Researcher: The target is a carrier domain-containing protein from Actinomycetes, possibly just one domain of it. The site is a largely hydrophobic helical face bordered by polar loops and arginines.

Target: MNTVDEFVELVSDELGLPLAPDDLRLTFDQLPGWNSVQLLTLMVALERSTARRVRMTDVLTATSLYEIYALVSDSEAAPLPRRAER

Starting nanobody: QVQLVESGGGLVQAGGSLRLSCAASGRIFSNTVLAWFRRAPGKEREFVAAIIAGDGSTYYTDSVKGRFTISRDHAKNTVSLQMNSLRPEDTAVYYCAAIYDESGTSRYKVSWGQGTRVTVSA

This is the structural model for those sequences.
């Protein structure tokens, strides 16, 4: 939930697009205002926000924002610390 | 379909400069992204710099900011990468790329050049 919300906020802020979580599953040809400039802008933002843990060539092959979200989630899930006593 | 040919690679000492050039042919639209990627030995291609054809906006990976400059010559339909203050870690094959929308698909197309080798010696 919070990871999805954080991704939607990042994309909305970087691209200036009004996005909702349901929009993540749209293919890019169904997403109004999406083009190669938006893809580049997001790629650059993700390189910084993920500390280069996401491969940019994988981002280039995505067909939806959900596929990009999956790349980001996988990269963060592996190194995320857990407090077992929490 | 965009075709790309890189030139200008070579051997240079650390601290030196090199200018890469990429001749683009085919249709270039205002939302086409022209970019440089690089591949160091044993690594994957990584983003270096990009310029948006229509408005000339530029983007750089953090490790090259202040040292590399991407530019475009509309008359010659070329994109260039001026590389200053070169370091051994800049050693790579540099690829020119065009990222563009193709009508009737749900995916962007990426056209790649053949690459030009840059070697920075200590």
């Amino acid at each position: 939930m919070n990871t999805v919300d954080e991704f939607v906020e990042l994309v909305s802020d970087e691209l200036g697009l009004p996005l909702a979580p349901d929009d993540l599953r749209l293919t890019f040809d169904q997403l109004p205002g999406w083009n190669s400039v938006q893809l580049l802008t997001l790629m650059v933002a993700l390189e910084r926000s993920t500390a280069r843990r996401v491969r940019m060539t994988d981002v280039l092959t995505a067909t939806s924002l959900y596929e990009i979200y999956a790349l980001v989630s996988d990269s963060e899930a592996a190194p995320l610390p857990r407090r077992a006593e929490r | 379909q965009v075709q790309l040919v890189e030139s200008g690679g070579g051997l240079v000492q650390a601290g030196g400069s090199l200018r890469l050039s990429c001749a683009a042919s085919g249709r270039i639209f205002s939302n086409t992204v022209l970019a440089w990627f690089r591949r160091a030995p044993g690594k994957e291609r990584e983003f270096v710099a990009a310029i948006i054809a229509g408005d000339g906006s530029t983007y750089y990976t953090d490790s090259v900011k202040g040292r590399f400059t991407i530019s475009r010559d509309h008359a010659k339909n070329t994109v260039s990468l001026q590389m200053n203050s070169l370091r051994p870690e800049d050693t790579a094959v540099y690829y020119c790329a065009a990222i563009y929308d193709e009508s009737g698909t749900s995916r962007y197309k990426v056209s790649w050049g053949q690459g030009t080798r840059v070697t920075v010696s200590a």

Numbering is sequential along each chain, with no antibody scheme. How do they meet?

Modeller: Binder framework residues Phe37 and Phe47 cover target Leu40, Met43, Val44 and Leu60, while acidic framework residues pair with target arginines. In CDR3, Tyr108 lies against target Phe28, Trp34, Asn35, Ser36 and Leu39. All structures and binding effects here are computed and would need experiments to confirm them.

Researcher: What does S103P/S106L do in the binder's CDR3?

Modeller: Predicted binding is essentially unchanged, so the starting design stays. Position 103 makes no lasting contact either way. Ser106 rests against target Asp29, whereas leucine only grazes target Thr27, Asp29 and Thr63.

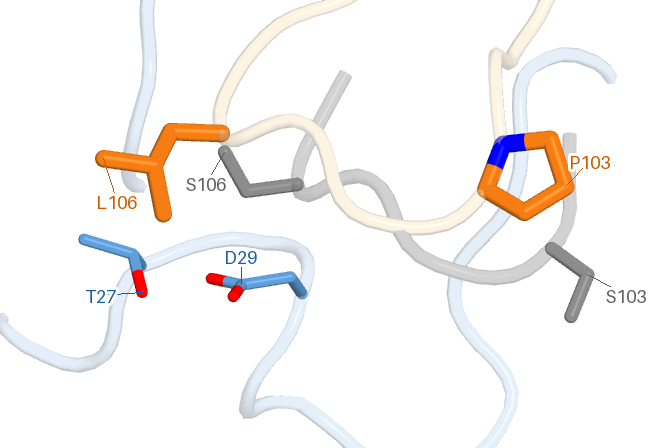
S103P/S106L near target Thr27 and Asp29, with old side chains gray, new ones orange and target residues blue. In every panel, a dashed line is a polar contact in that particular model; a bond that most other predictions lack is treated as absent in the text.

Researcher: And S103P alone?

Modeller: It is computed to be favorable and becomes the running best. Neither residue engages the target consistently, so contacts don't explain it. Proline may stiffen CDR3 in a useful shape.

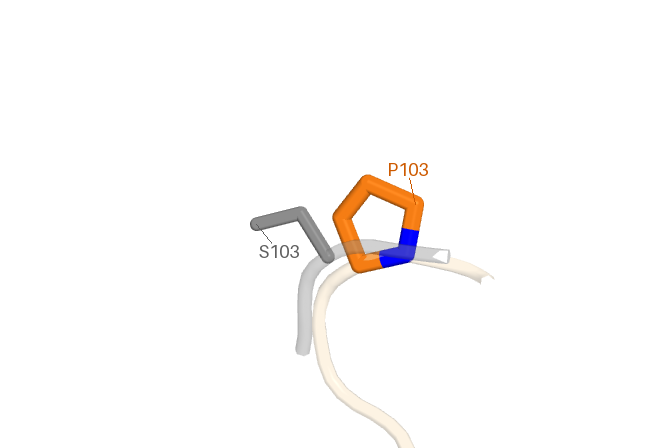
S103P, with no target residue close enough to draw.

Researcher: What about Y108Q, further along CDR3?

Modeller: Predicted affinity is higher, and Gln108 joins Pro103 in the running best. Glutamine gives up the ring's contacts with target Phe28 and Asn35, but still hydrogen-bonds to Trp34 and touches Ser36 and Leu39. The backbone of binder Tyr100 gains a hydrogen bond to target Ser36, suggesting that a slimmer side chain lets the loop settle.

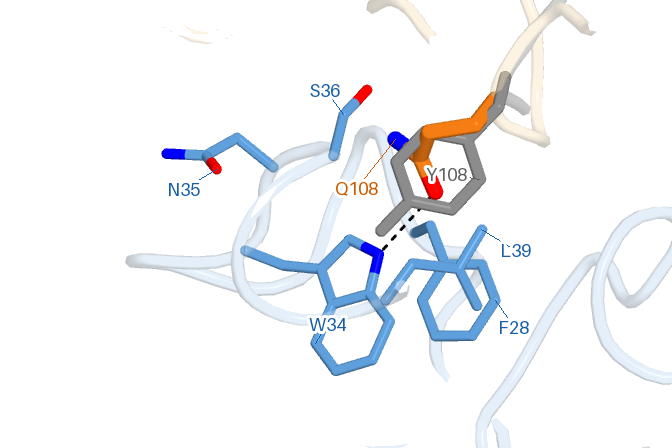
Y108Q among target Phe28, Trp34, Asn35, Ser36 and Leu39.

Researcher: How does V110M in CDR3 fare?

Modeller: The modelled interaction gets much weaker. Both residues touch target Leu60, but binder Trp112 loses that leucine, binder Phe37 loses target Met43, and binder Glu46 loses its salt bridge to target Arg52. The longer methionine may displace the neighboring framework.

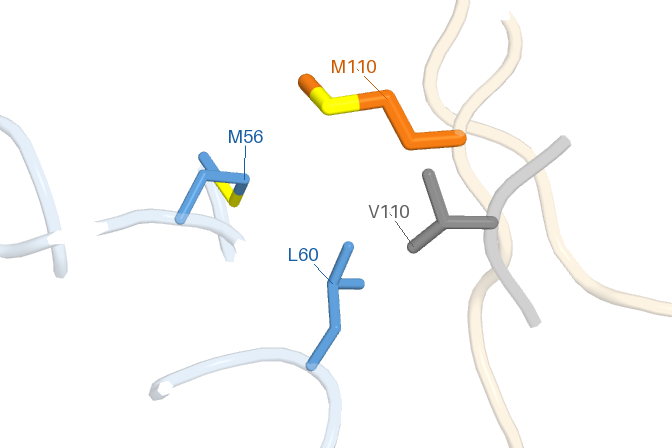
V110M beside target Met56 and Leu60.

Researcher: And D101S/T105V, in the same loop?

Modeller: Predicted binding is reduced. Asp101 hydrogen-bonds to both the side chain and backbone of target Ser36, while serine holds only the backbone. Position 105 skims target Asp29 either way. That points toward Asp101, although this design doesn't separate the mutations.

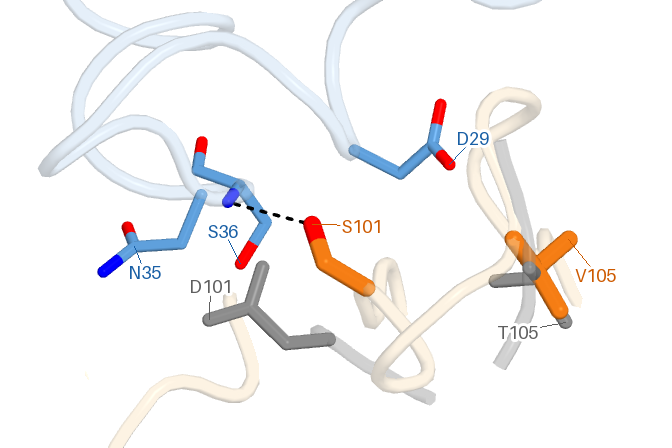
D101S/T105V with target Asp29, Asn35 and Ser36.

Researcher: What does S106L do on the running best?

Modeller: Predicted affinity is about the same, so serine stays. Leucine keeps the contacts with target Thr27 and Thr63, reaches target Arg83 and adds a backbone hydrogen bond with target Phe28. Extra contacts need not bring a net gain.

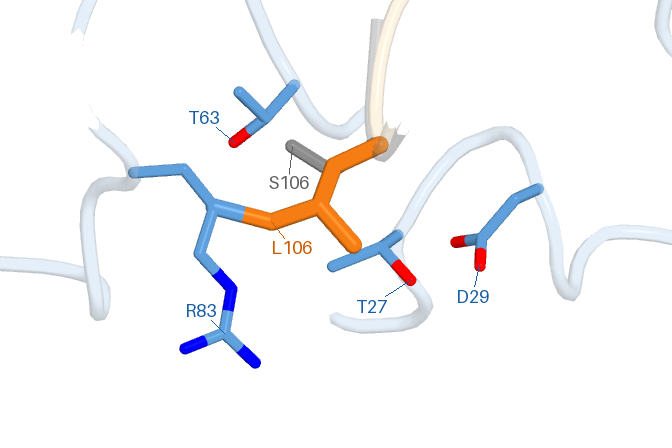
S106L with target Thr27, Asp29, Thr63 and Arg83.

Researcher: What about V33I/Q108Y, spanning CDR1 and CDR3?

Modeller: It is computed to be strongly unfavorable. Ile33 touches target Ser36 and Leu40 as valine does. Tyr108 regains target Phe28, but the backbones of binder Tyr100 and Asp101 lose their hydrogen bonds to target Ser36, perhaps because the ring shifts the loop.

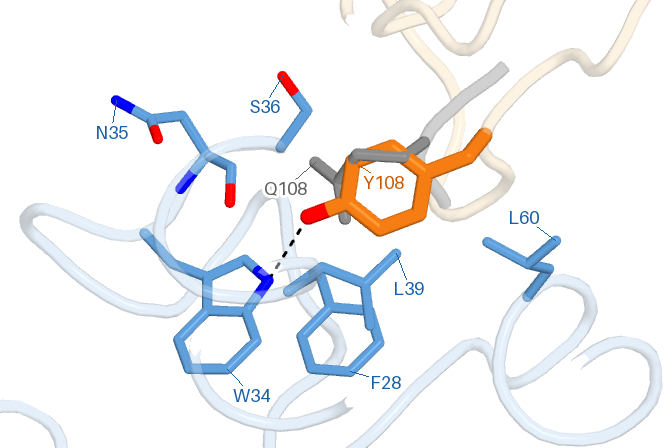
Q108Y with target Phe28, Trp34, Asn35, Ser36, Leu39 and Leu60.

Researcher: And A53V/Q108Y?

Modeller: Predicted affinity is far lower. Position 53, in CDR2, has no persistent target contact with either residue. Tyrosine again reaches target Phe28 while binder Tyr100 loses its bond to target Ser36, making the shared mutation the likelier cause.

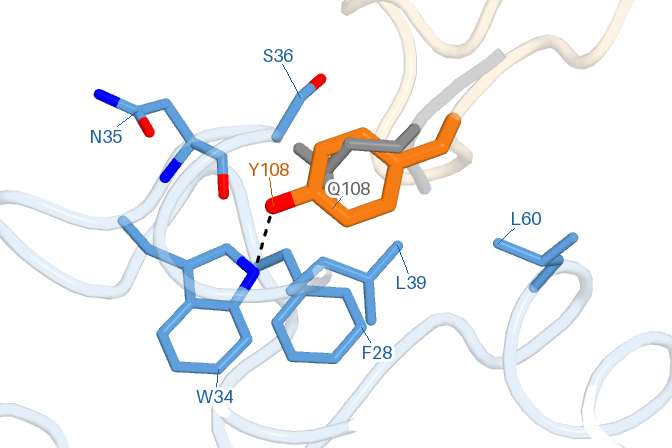
Q108Y amid target Phe28, Trp34, Ser36 and Leu39.

Researcher: How about A50I/T105R, in CDR2 and CDR3?

Modeller: This pair is expected to hurt. Ile50 touches target Leu40 as alanine does, and binder Ile99 gains that contact, but binder Phe47 and Tyr59 lose it. Arg105, like threonine, only brushes target Asp29. Crowding around target Leu40 is a plausible explanation.

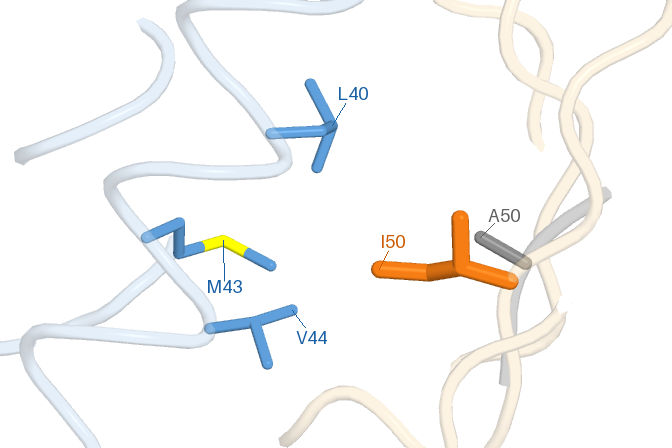
A50I facing target Leu40, Met43 and Val44.

Researcher: And A50I/R107L?

Modeller: Predicted binding is greatly reduced. Binder Phe47 and Tyr59 again lose target Leu40. In CDR3, Arg107 lies against target Thr61 and Thr63, whereas leucine moves to target Phe28 and Asp29. Either disturbance could contribute.

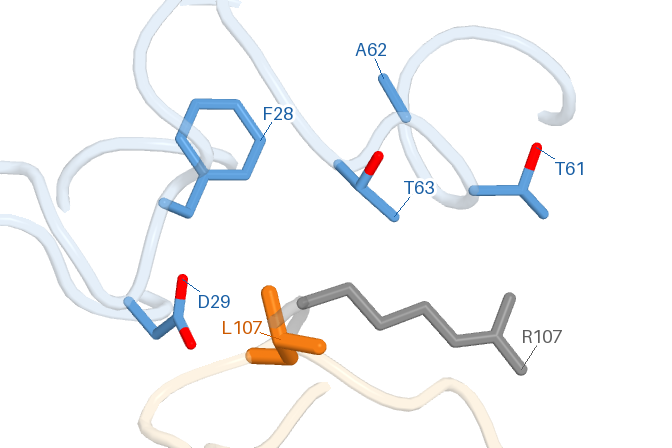
R107L with target Phe28, Asp29, Thr61, Ala62 and Thr63.

Researcher: What happens with Q108P?

Modeller: The modelled interaction gets weaker. Proline sits against target Trp34, Asn35, Ser36 and Leu39, but its side chain cannot supply glutamine's hydrogen bond to Trp34. Binder Tyr100 also loses its bond to target Ser36. Being smaller than tyrosine is apparently not enough.

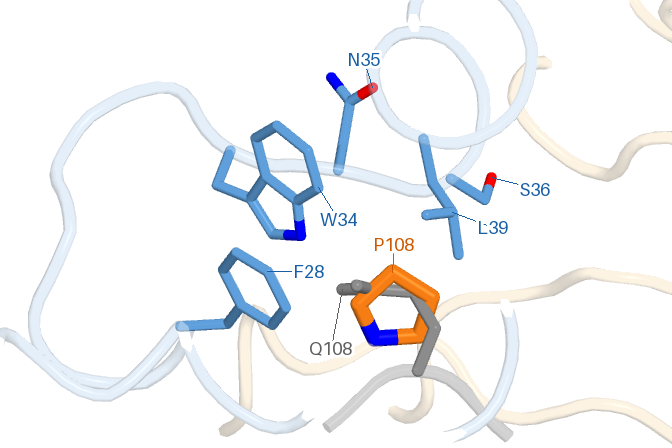
Q108P among target Phe28, Trp34, Asn35, Ser36 and Leu39.

Researcher: And with Q108Y/V110A?

Modeller: Predicted affinity is much lower. The short alanine loses valine's contact with target Leu60. Tyrosine spreads onto target Phe28, while binder Tyr100 and Asp101 lose hydrogen bonds to target Ser36. The cost can't be divided between the mutations.

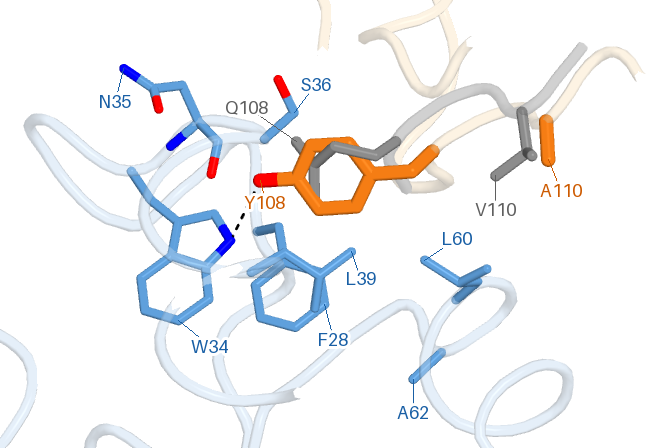
Q108Y/V110A with target Phe28, Trp34, Ser36, Leu39 and Leu60.

Researcher: What does R107N do?

Modeller: Predicted binding holds about level, so it isn't carried forward. Asparagine keeps the contact with target Thr63 and replaces arginine's packing against target Thr61 with a hydrogen bond to its backbone. The positive charge seems dispensable.

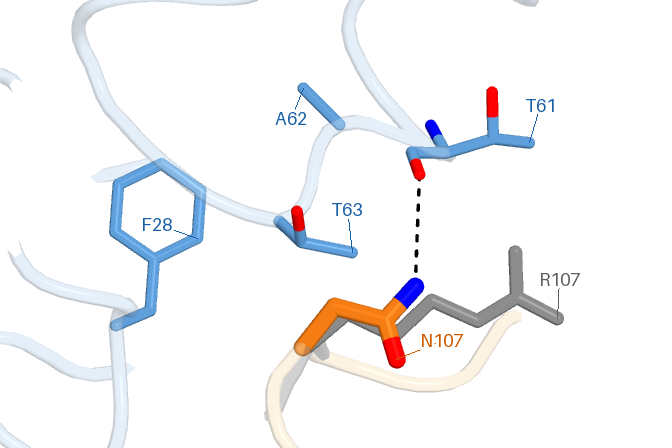
R107N near target Phe28, Thr61, Ala62 and Thr63.

Researcher: How does D101N fare?

Modeller: It is expected to hurt badly. Asparagine still touches target Asn35 and bonds to the backbone of target Ser36, but the bonds from binder positions 100 and 101 to that serine's side chain disappear. Target Ser36 begins a helix, where negative charge is often favorable, so a neutral amide may be a poor substitute despite its similar shape.

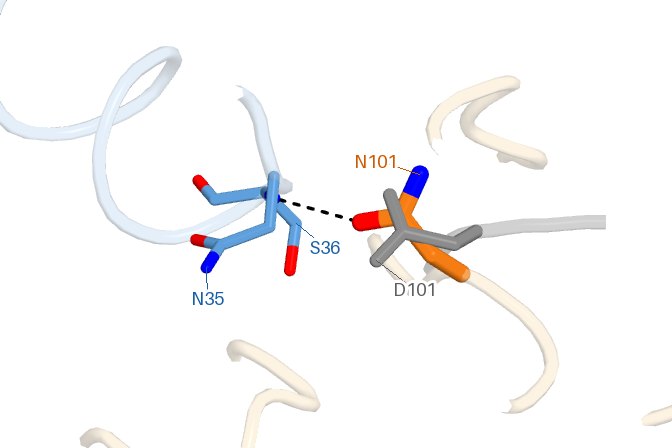
D101N beside target Asn35 and Ser36.

Researcher: And Y59L/D101N?

Modeller: The modelled interaction gets far weaker. In CDR2, Leu59 keeps tyrosine's contact with target Leu40 but misses Val44. Asn101 no longer holds the target, and binder Gln108 loses its bond to target Trp34. Since D101N alone is so costly, the effect of Y59L remains unclear.

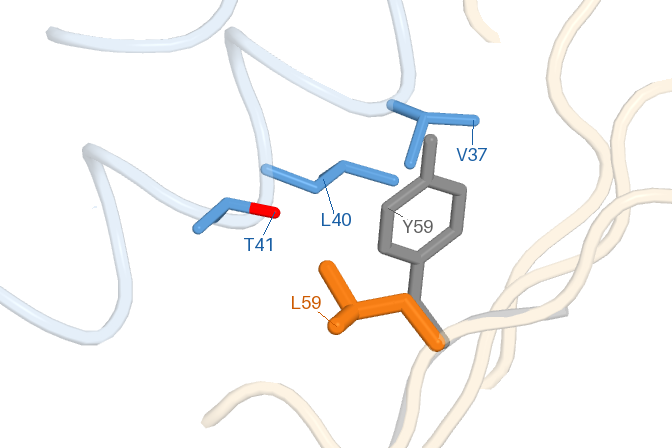
Y59L near target Val37, Leu40 and Thr41, with the old binder laid onto the new pose.

Researcher: What about D101N/Q108F?

Modeller: It is computed to be highly unfavorable. Asn101 retains only its contact with target Asn35. Phenylalanine covers more target residues than glutamine, including Phe28, but lacks a polar group to bond with Trp34. The added packing doesn't appear to offset the lost hydrogen bonds.

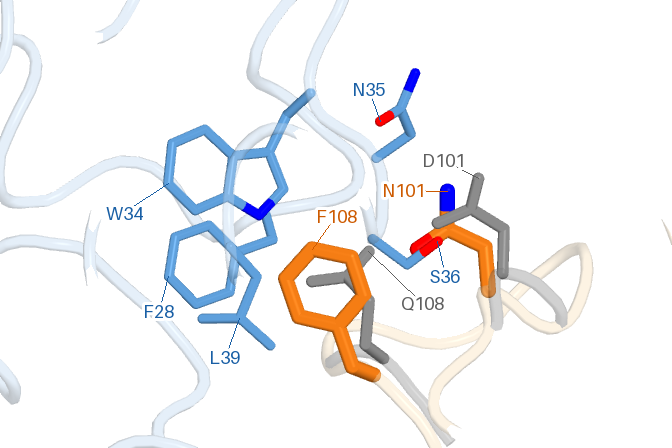
D101N/Q108F with target Phe28, Trp34, Asn35, Ser36 and Leu39.

Researcher: And T105S/R107N?

Modeller: Predicted binding is improved, and both mutations enter the running best. Asn107 again bonds to the backbone of target Thr61, while Ser105, like threonine, only grazes target Asp29. R107N alone is neutral, so Ser105 seems to matter, by itself or together with Asn107. Its contacts don't show why.

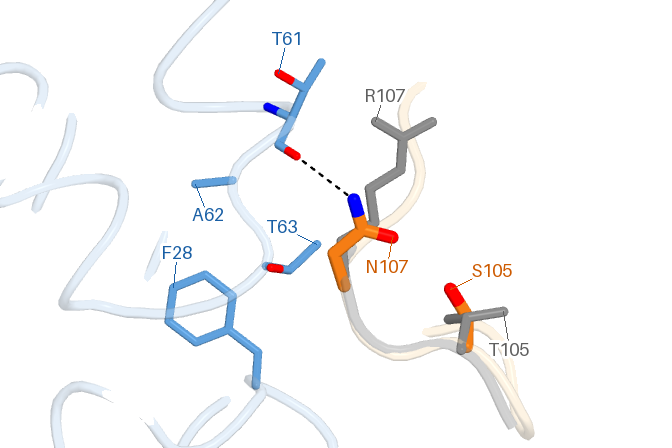
T105S/R107N with target Phe28, Thr61, Ala62 and Thr63.

Researcher: What does Q108Y alone do to that design?

Modeller: Predicted affinity is far lower. Tyrosine adds contact with target Phe28 and a hydrogen bond to the backbone of target Asn35, yet the backbones of binder Tyr100 and Asp101 release target Ser36. This isolates the tyrosine and supports the idea that its bulk unseats the loop.

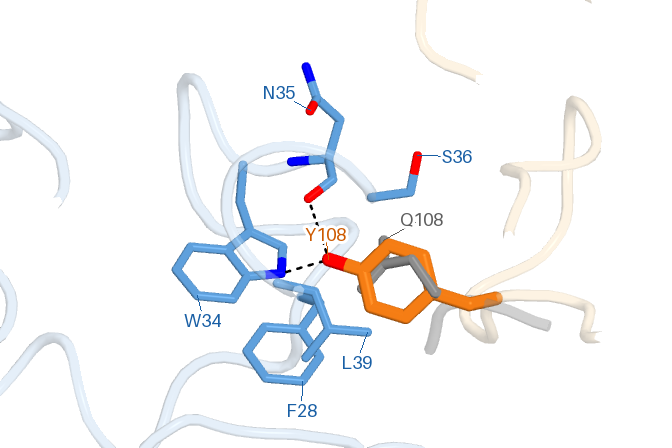
Q108Y beside target Phe28, Trp34, Asn35, Ser36 and Leu39.

Researcher: And S106N?

Modeller: Predicted binding is reduced. Ser106 touches target Thr27 and pairs backbone to backbone with target Phe28 and Asp29. Asparagine uses its side chain to bond with the backbones of target Phe28 and Leu31, while binder Asn107 and Tyr100 lose their bonds to target Thr61 and Ser36, respectively. The new bonds may pull the loop out of position.

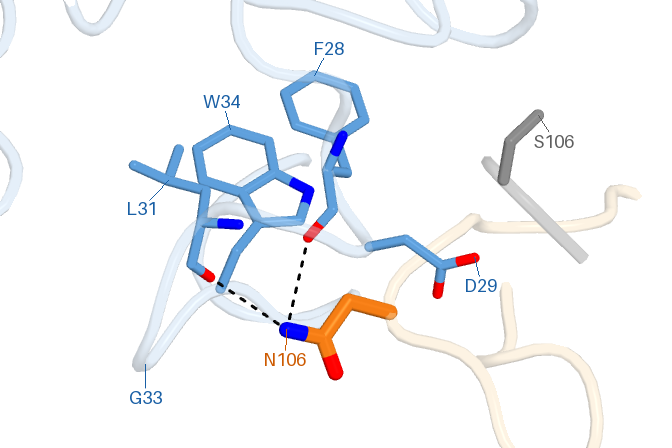
S106N near target Phe28, Asp29, Leu31, Gly33 and Trp34, with the old binder laid onto the new pose.

Researcher: Which design is best overall?

Modeller: The one carrying S103P/T105S/R107N/Y108Q. Its predicted binding is much improved over the start, and its interface is modelled with confidence.

Its sequence: QVQLVESGGGLVQAGGSLRLSCAASGRIFSNTVLAWFRRAPGKEREFVAAIIAGDGSTYYTDSVKGRFTISRDHAKNTVSLQMNSLRPEDTAVYYCAAIYDEPGSSNQKVSWGQGTRVTVSA

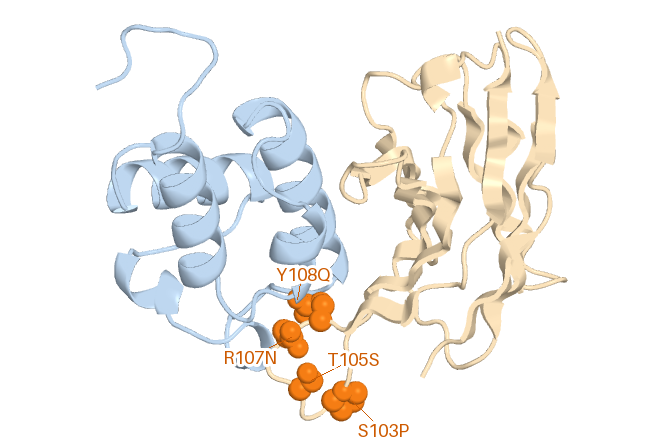
The final complex, with the target pale blue, the binder pale orange and the changed side chains as orange spheres.

Researcher: So what does this target want from a binder?

Modeller: The predictions favor close-fitting hydrophobic cover over target Leu40, Met43, Val44 and Leu60, supplied by binder Phe37, Phe47, Tyr59 and Trp112 alongside the compact Ala50 and Val110. Binder Glu44, Glu46 and Asp62 pair with target Arg55, Arg52 and Arg48, though no mutation probes those positions.

In CDR3, they favor hydrogen bonding around target Ser36, with a negatively charged Asp101 and a slim, polar Gln108 that bonds to target Trp34. They also favor proline at 103 and small serines at 105 and 106, with Asn107 reaching the backbone of target Thr61.

They disfavor neutral replacements at binder position 101, aromatic rings or proline at 108, methionine at 110, asparagine at 106 and probably extra bulk at 50. In these models, a side chain's added contacts seldom compensate for disturbing those of its neighbors.